# Fitting a nanobody to a nuclear transport factor 2 family protein

The target is a nuclear transport factor 2 family protein from *Nocardia*: MSTAAPITADHLAARWTELWNSDPTLAGQLLTEDFELRFASPTRELTDGLRGPADISGFVAGFRRQRPQVRFVVDSGAAGQLDADGSGTFAVRWHSEASGRPEHGGIDMFEAVGGKLRRIWSVGGSAPFTQD

The starting nanobody, numbered sequentially rather than by an antibody scheme: EVQLVESGGGLVQPGRSLTLSCAASGFTVDGYLMGWYRQAPGKQRELVAAILFDITAYADSVKGRFTISRDNAKNSIYLQMNSLRPEDTALYYCARLSLFVSDDDAAVWGQGTQVTVSS

This is the structural model for those sequences.
Amino acid sequence: MSTAAPITADHLAARWTELWNSDPTLAGQLLTEDFELRFASPTRELTDGLRGPADISGFVAGFRRQRPQVRFVVDSGAAGQLDADGSGTFAVRWHSEASGRPEHGGIDMFEAVGGKLRRIWSVGGSAPFTQD
Amino acid sequence: EVQLVESGGGLVQPGRSLTLSCAASGFTVDGYLMGWYRQAPGKQRELVAAILFDITAYADSVKGRFTISRDNAKNSIYLQMNSLRPEDTALYYCARLSLFVSDDDAAVWGQGTQVTVSS
């Protein structure tokens, strides 16, 4: 039985962002073994077959090696909450930056099970959302 | 200036092969998602093949016949097209794509190279 604080949607979103921005090895503690990453893009077949932490860690490490100037910023709090066991669905808005300049924006919907991410659905556009 | 220049198209008989080349300038291909699209007269442009790092993907209509590859030293990508069919007739485009963007408006396109498969 764990006495740790409950995992929140905001915490999982922040960890997913950290995985992309700095530490792909977070995948092991963050993702379920059957985790899926689903991009709504013409090239989605490149990533639809990735499964679980090792595949994601390797993919993100490759991305970071080739595109070190890109980072991701979460622009919203999570829309949605997790239940007591850390399960639920939530969404965030994000944008990317390349060498400090905003490039793309998007929305990710997260499915969490037992405090880990099970699946992410990602839709992105060619420009960031306008700011409030 | 970012540019993509396709070459290698031509008129070929059914069952034959062609290799298309795409030379890139203004950026390094191995850091980007790259692809080949095609557009036949009266049809929408469709993705044929894509490559990112060592991962490749193909349209169902070309699987087993076409192979995409990348040569980082020449800053180029290629499309090896085997067992060509009349329905492969199209203008073939090289593209620099974005993994995260859901539409192709963010793509950088070449001018295209014509492939015609006819008896």

Every structure and binding outcome here comes from computation, not experiment.

## CDR1 and CDR2 along the target's helices

The first trial makes the swaps A50Q+A57H, and predicted binding stays put. In the binder's CDR2, Ala50 rests on target Thr43, and Ala57 on target Glu45 and Leu46. The new glutamine hydrogen-bonds to the backbone of target Pro42 and the histidine to Glu45, but binder Lys63 loses its salt bridge to that glutamate. Gains and losses may cancel, and the starting sequence remains the working design.

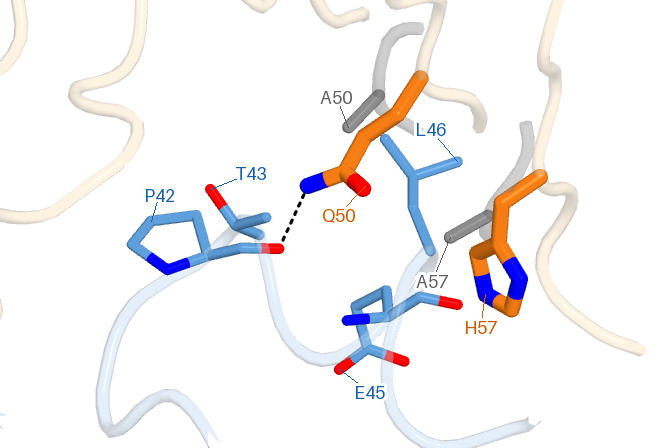
A50Q+A57H beside target Pro42, Thr43, Glu45 and Leu46, with old side chains in gray, new ones in orange and target residues in blue. Dashes in these pictures mark polar contacts in a single prediction; some don't hold up in repeat predictions, and the text doesn't count them.

With L33F+F53I, modelled engagement of the target wanes sharply. The binder's Leu33, in CDR1, lies against target Thr43 and Leu46, while its Phe53, in CDR2, covers a helical patch of target Phe59, Gly62, Phe63 and Gln66. The variant cannot be placed reliably, so its contacts offer no explanation and neither swap can be blamed alone. Both are dropped.

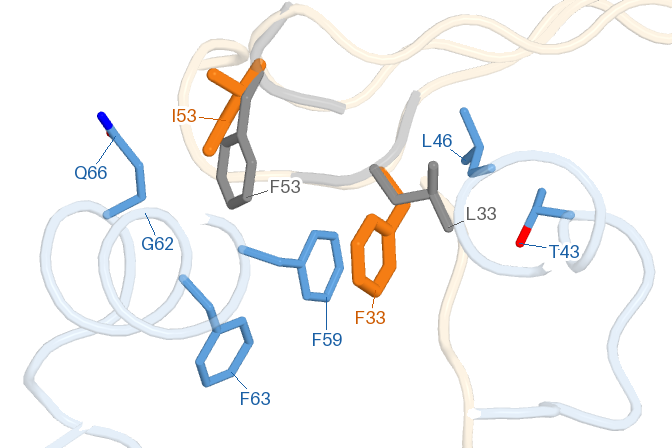
L33F+F53I laid onto the earlier design's pose, near target Thr43, Leu46, Phe59, Gly62, Phe63 and Gln66.

G31V, in CDR1, is predicted to reduce affinity. The binder's glycine only grazes target Gln66 and Arg67. Valine settles against Gln66, while binder Ala50 loses touch with target Thr43. A branched side chain may strain the loop here, and glycine stays.

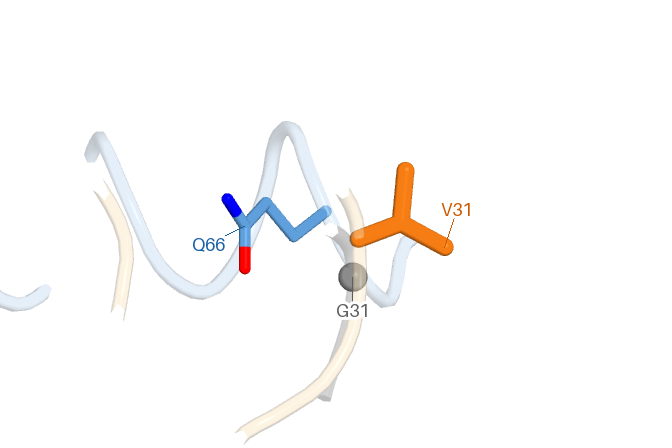
G31V next to target Gln66.

## Around target Phe59

Relative to the working design, L99S is expected to bind far worse. Binder Leu99, in CDR3, nestles against target Phe39 and Phe59, whereas the serine variant finds no dependable binding position. A small hydroxyl side chain is probably a poor substitute for leucine's hydrocarbon beside these rings, and the swap is discarded.

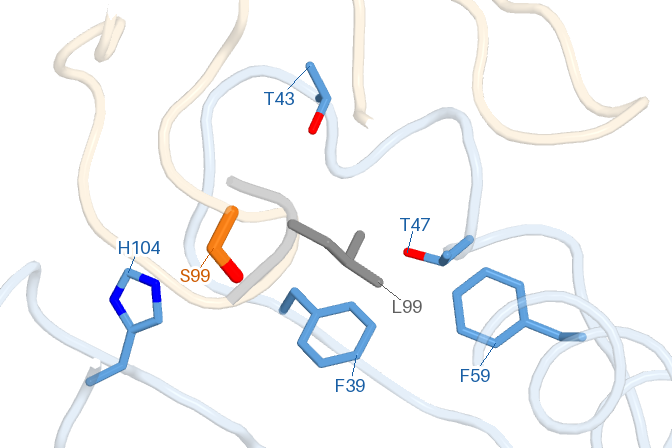
L99S among target Phe39, Thr43, Thr47, Phe59 and His104.

Applied to the working design, I55L favors binding in the prediction. This CDR2 position touches target Leu46 and Phe59 both before and after, so the contacts alone don't explain the gain. Leucine branches farther from the backbone than isoleucine, which may fit this greasy surface more comfortably. I55L joins the working design.

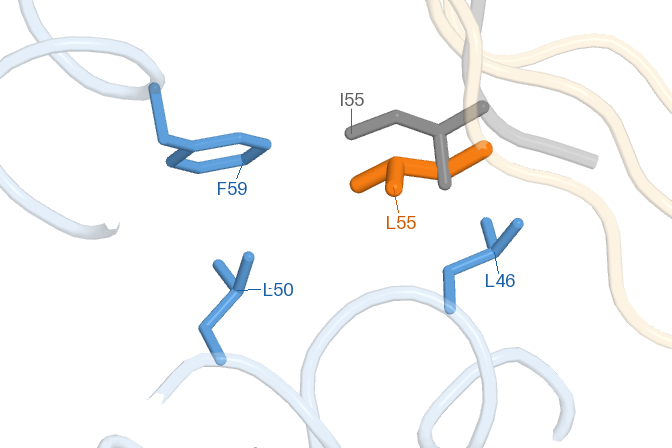
I55L with target Leu46, Leu50 and Phe59.

## CDR3 at the target's strands, and the neighboring loops

I'd call D105E neutral for predicted binding. Aspartate and glutamate alike only brush target Ser126 from this CDR3 position, so lengthening the acid seems to offer nothing new. The binder keeps Asp105.

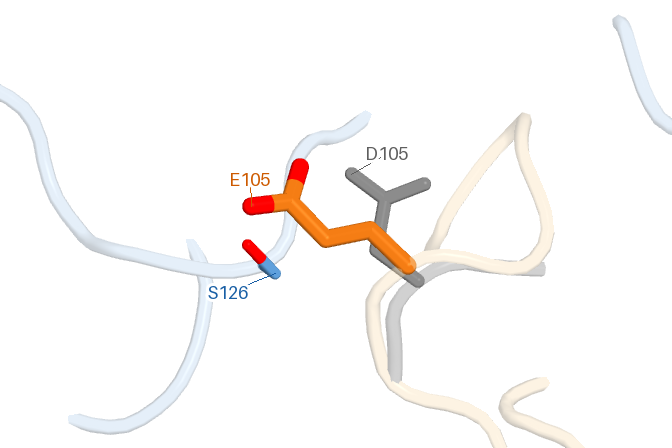
D105E near target Ser126.

With V101A+A106G, computed binding goes up. Binder Val101 lies against target His104, Gly125 and Ser126, and alanine retains only the Gly125 contact. Binder Ala106 hardly reaches the target, but glycine's backbone hydrogen-bonds to Ser126. Nearby, binder Phe100 gains contact with target His104 and gives up a backbone hydrogen bond to target Gly124. Smaller side chains may let CDR3 settle differently, though the trial cannot apportion the credit. Both swaps are carried forward.

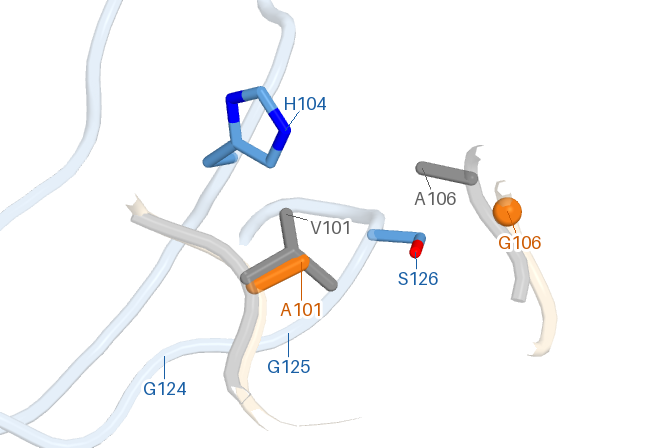
V101A+A106G alongside target His104, Gly124, Gly125 and Ser126.

The S102D variant's predicted hold on the target weakens. Binder Ser102 hydrogen-bonds through its hydroxyl to the backbone of target Ala40 and Gly124, and also pairs its own backbone with Gly124. Aspartate loses all of these bonds. Its negative charge is probably unwelcome so close to the strands' carbonyl oxygens, and serine stays.

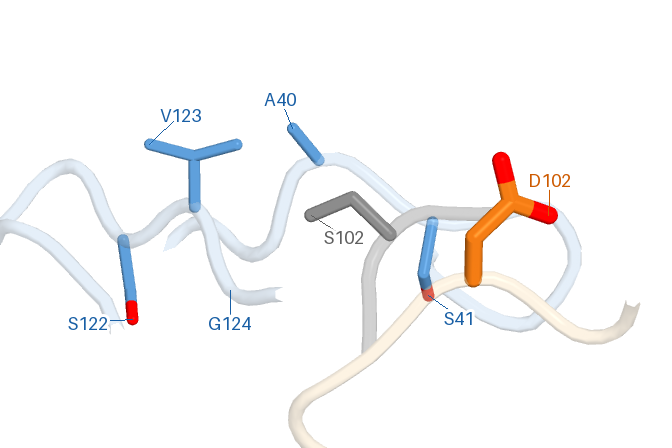
S102D with target Ala40, Ser41, Ser122, Val123 and Gly124.

The computation classes A50Y+G106Q as affinity-reducing. Binder Ala50 sits on target Thr43 and Leu46, and tyrosine trades Thr43 for Pro42 and Glu45. In CDR3, glutamine leans on target Ser126 but lacks glycine's backbone hydrogen bond. Binder Leu33 also parts from target Leu46, and binder Leu99 from target Phe39, suggesting that the added bulk shifts the nanobody. Neither swap is kept.

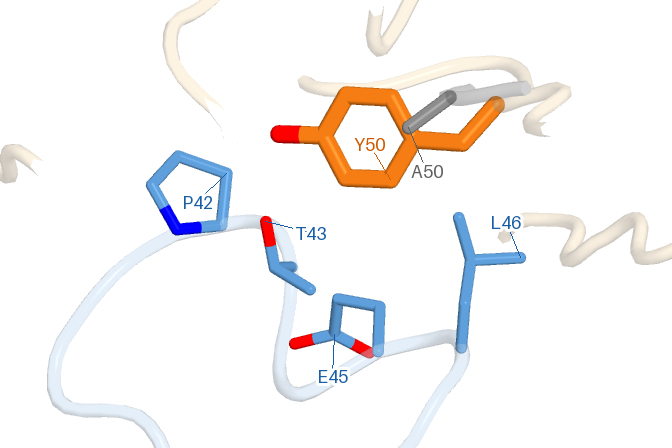
A50Y beside target Pro42, Thr43, Glu45 and Leu46.

D30S+S102A is expected to bind about as well as the working design. Alanine at binder position 102 gives up the hydroxyl's hydrogen bonds but preserves the backbone pairing with target Gly124. In CDR1, Ser30 hydrogen-bonds to target Gln66, which Asp30 only skims. Either the hydroxyl at 102 is dispensable or gains elsewhere cover its loss. The working design is unchanged.

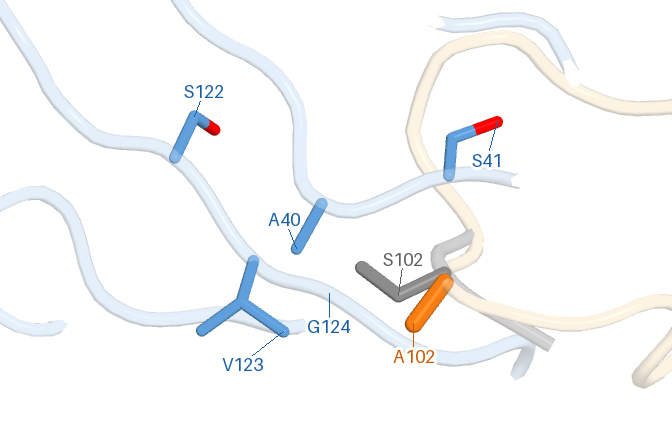
S102A near target Ala40, Val123 and Gly124.

F53V+S102Q disfavors binding in the model. Valine at binder position 53 reaches only target Gly62, abandoning Phe59, Phe63 and Gln66. Glutamine at 102 rests against target Ala40 and Val123 and keeps the backbone pairing, but lacks serine's side-chain hydrogen bonds. Either loss could matter, and the pair is set aside.

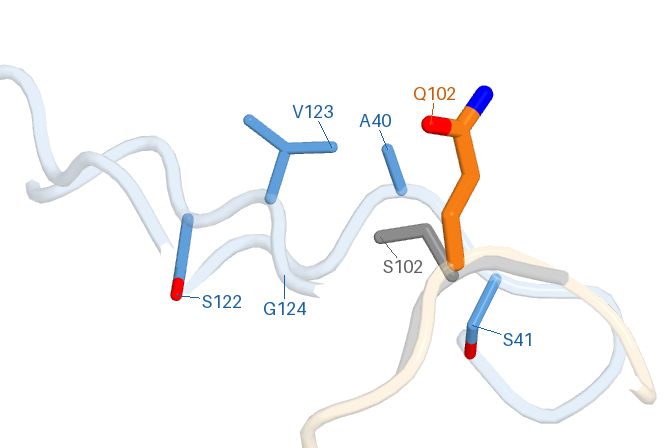
S102Q near target Ala40, Val123 and Gly124.

## The target's aromatic patch and its rim

I'd call L99N+D103T a heavy loser for predicted binding. Asparagine at binder position 99 forfeits leucine's packing against target Phe39 and Phe59 and merely grazes target His104. Binder position 103 stays peripheral, brushing target Ser126 before and Pro42 after. Given L99S, the missing leucine is the likelier cause, although this trial doesn't isolate it. Both swaps are dropped.

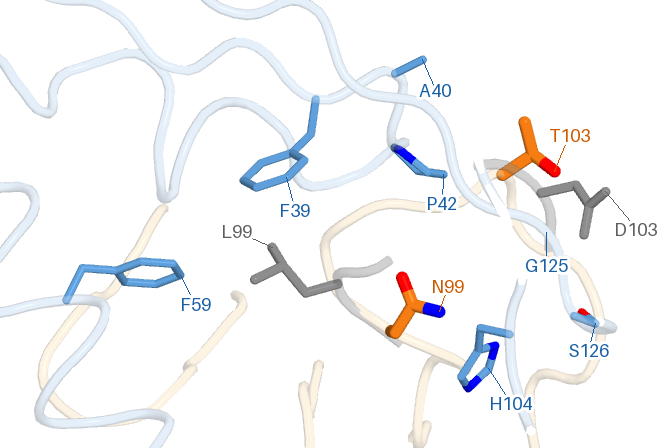
L99N+D103T with target residues including Phe39, Pro42, Phe59, His104 and Ser126.

With F53T, predicted binding goes down. The binder's phenylalanine spans target Phe59, Gly62, Phe63 and Gln66, while threonine scarcely reaches that helix. A short, polar side chain appears to leave this largely nonpolar patch uncovered, so the swap is not kept.

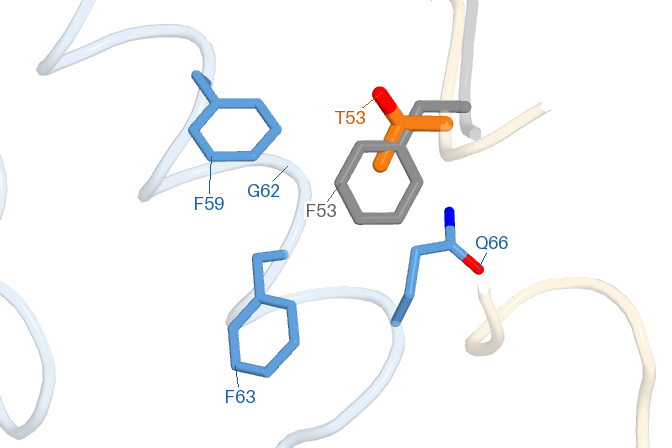
F53T facing target Phe59, Gly62, Phe63 and Gln66.

Modelled engagement intensifies with L33V. Valine meets the same target residues as leucine, Thr43 and Leu46. The differences appear elsewhere: binder Asp30 now rests on target Gln66, and binder Phe100 recovers its backbone hydrogen bond to target Gly124. A more compact residue in CDR1 may help the surrounding loops seat themselves. L33V enters the working design.

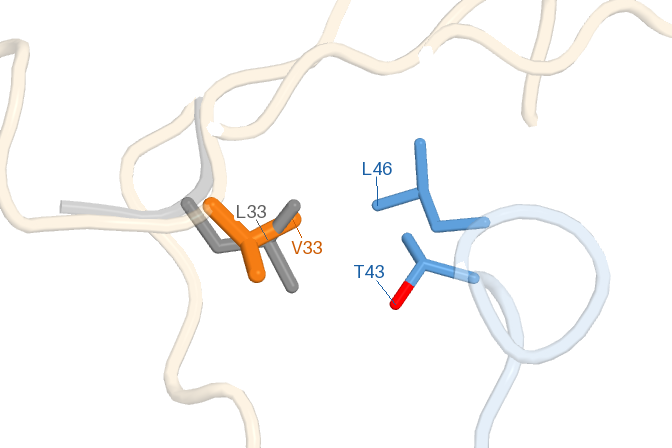
L33V beside target Thr43 and Leu46.

G31S comes out as affinity-neutral in the prediction. In the working design, binder Gly31 hydrogen-bonds through its backbone to target Arg67. Serine instead bonds to the backbone of target Gln66 and lies against Arg67. This looks like an even trade, and glycine remains.

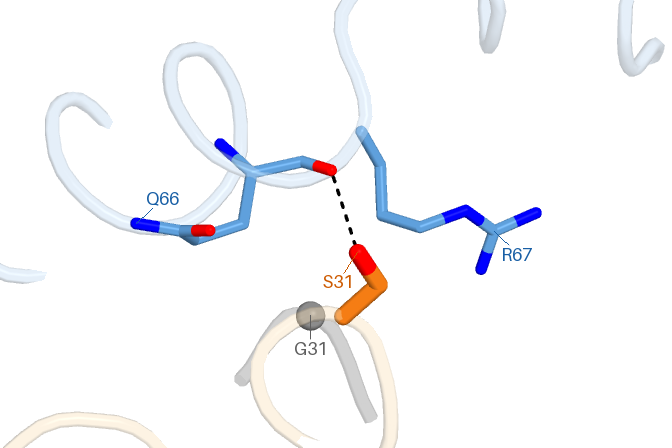
G31S next to target Gln66 and Arg67.

Relative to the working design, F53L+D104L is predicted to bind better. Leucine at binder position 53 keeps phenylalanine's contacts with target Phe59, Gly62, Phe63 and Gln66, so covering them evidently needs no aromatic ring. In CDR3, Asp104 has no lasting contact with the target, and its replacement only brushes target Pro42. Next door, binder Asp103 gains hydrogen bonds to target Ser126, while binder Phe100 loses its contact with target Trp94 and its backbone bond to Gly124. The benefit could come from either swap, and both are carried forward.

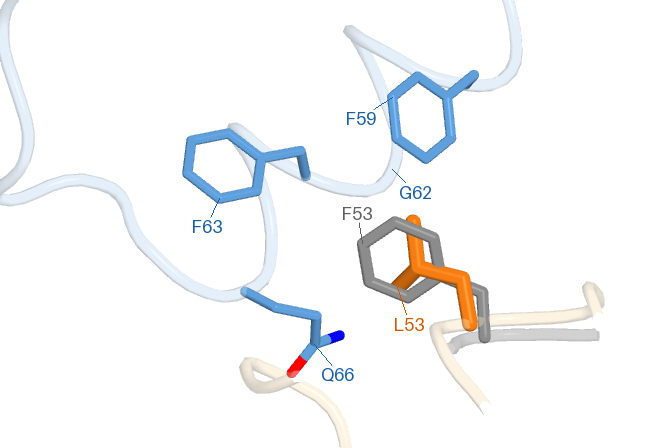
F53L facing target Phe59, Gly62, Phe63 and Gln66.

Applied to the working design, L99Y strongly disfavors predicted binding. Tyrosine keeps leucine's contact with target Phe59 but exchanges Phe39 for Phe63. Binder Val33 comes off target Leu46, binder Ala101 leaves target Gly125, and binder Ser102 loses its hydrogen bond to target Ala40. The larger, hydroxyl-tipped ring probably fits poorly enough to disturb its neighbors. Leu99 stays.

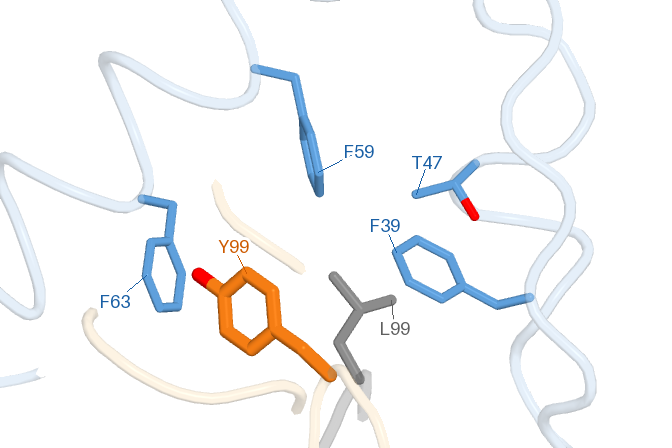
L99Y among target Phe39, Thr47, Phe59 and Phe63.

## The interface as a whole

The best design carries L33V+F53L+I55L+V101A+D104L+A106G. It is predicted to bind far better than the starting nanobody, with a confidently modelled interface.

Its sequence: EVQLVESGGGLVQPGRSLTLSCAASGFTVDGYVMGWYRQAPGKQRELVAAILLDLTAYADSVKGRFTISRDNAKNSIYLQMNSLRPEDTALYYCARLSLFASDLDGAVWGQGTQVTVSS

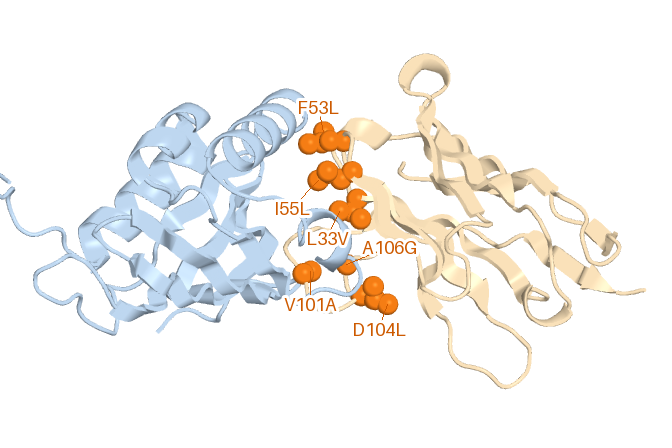
The final complex, with the target in pale blue, the binder in pale orange and side chains that differ from the start as orange spheres.

The predictions favor well-sized hydrophobic side chains against the target's aromatic residues. Binder position 99 looks the most demanding: leucine fits against target Phe39 and Phe59, and variants with serine, asparagine or tyrosine all fare far worse. Binder Phe100 nests among target Trp20, Phe39, Phe63, Phe72 and His104 and looks central, though no trial tests it.

Along the target's helices, the models favor a compact valine at binder position 33 and leucine at 55. Position 53 appears to need the nonpolar reach of leucine or phenylalanine, since every variant with a beta-branched residue there does worse. Glycine or serine suits position 31 better than valine, and variants that enlarge Ala50 or Ala57 show no gain.

At the target's strands, the predictions favor small residues at binder positions 101 and 106, and a small, uncharged residue at 102 that preserves backbone pairing with target Gly124. They argue against an acid at 102, against short polar residues at 53 or 99, and against extra bulk that gains contacts at the rim while loosening the hydrophobic center.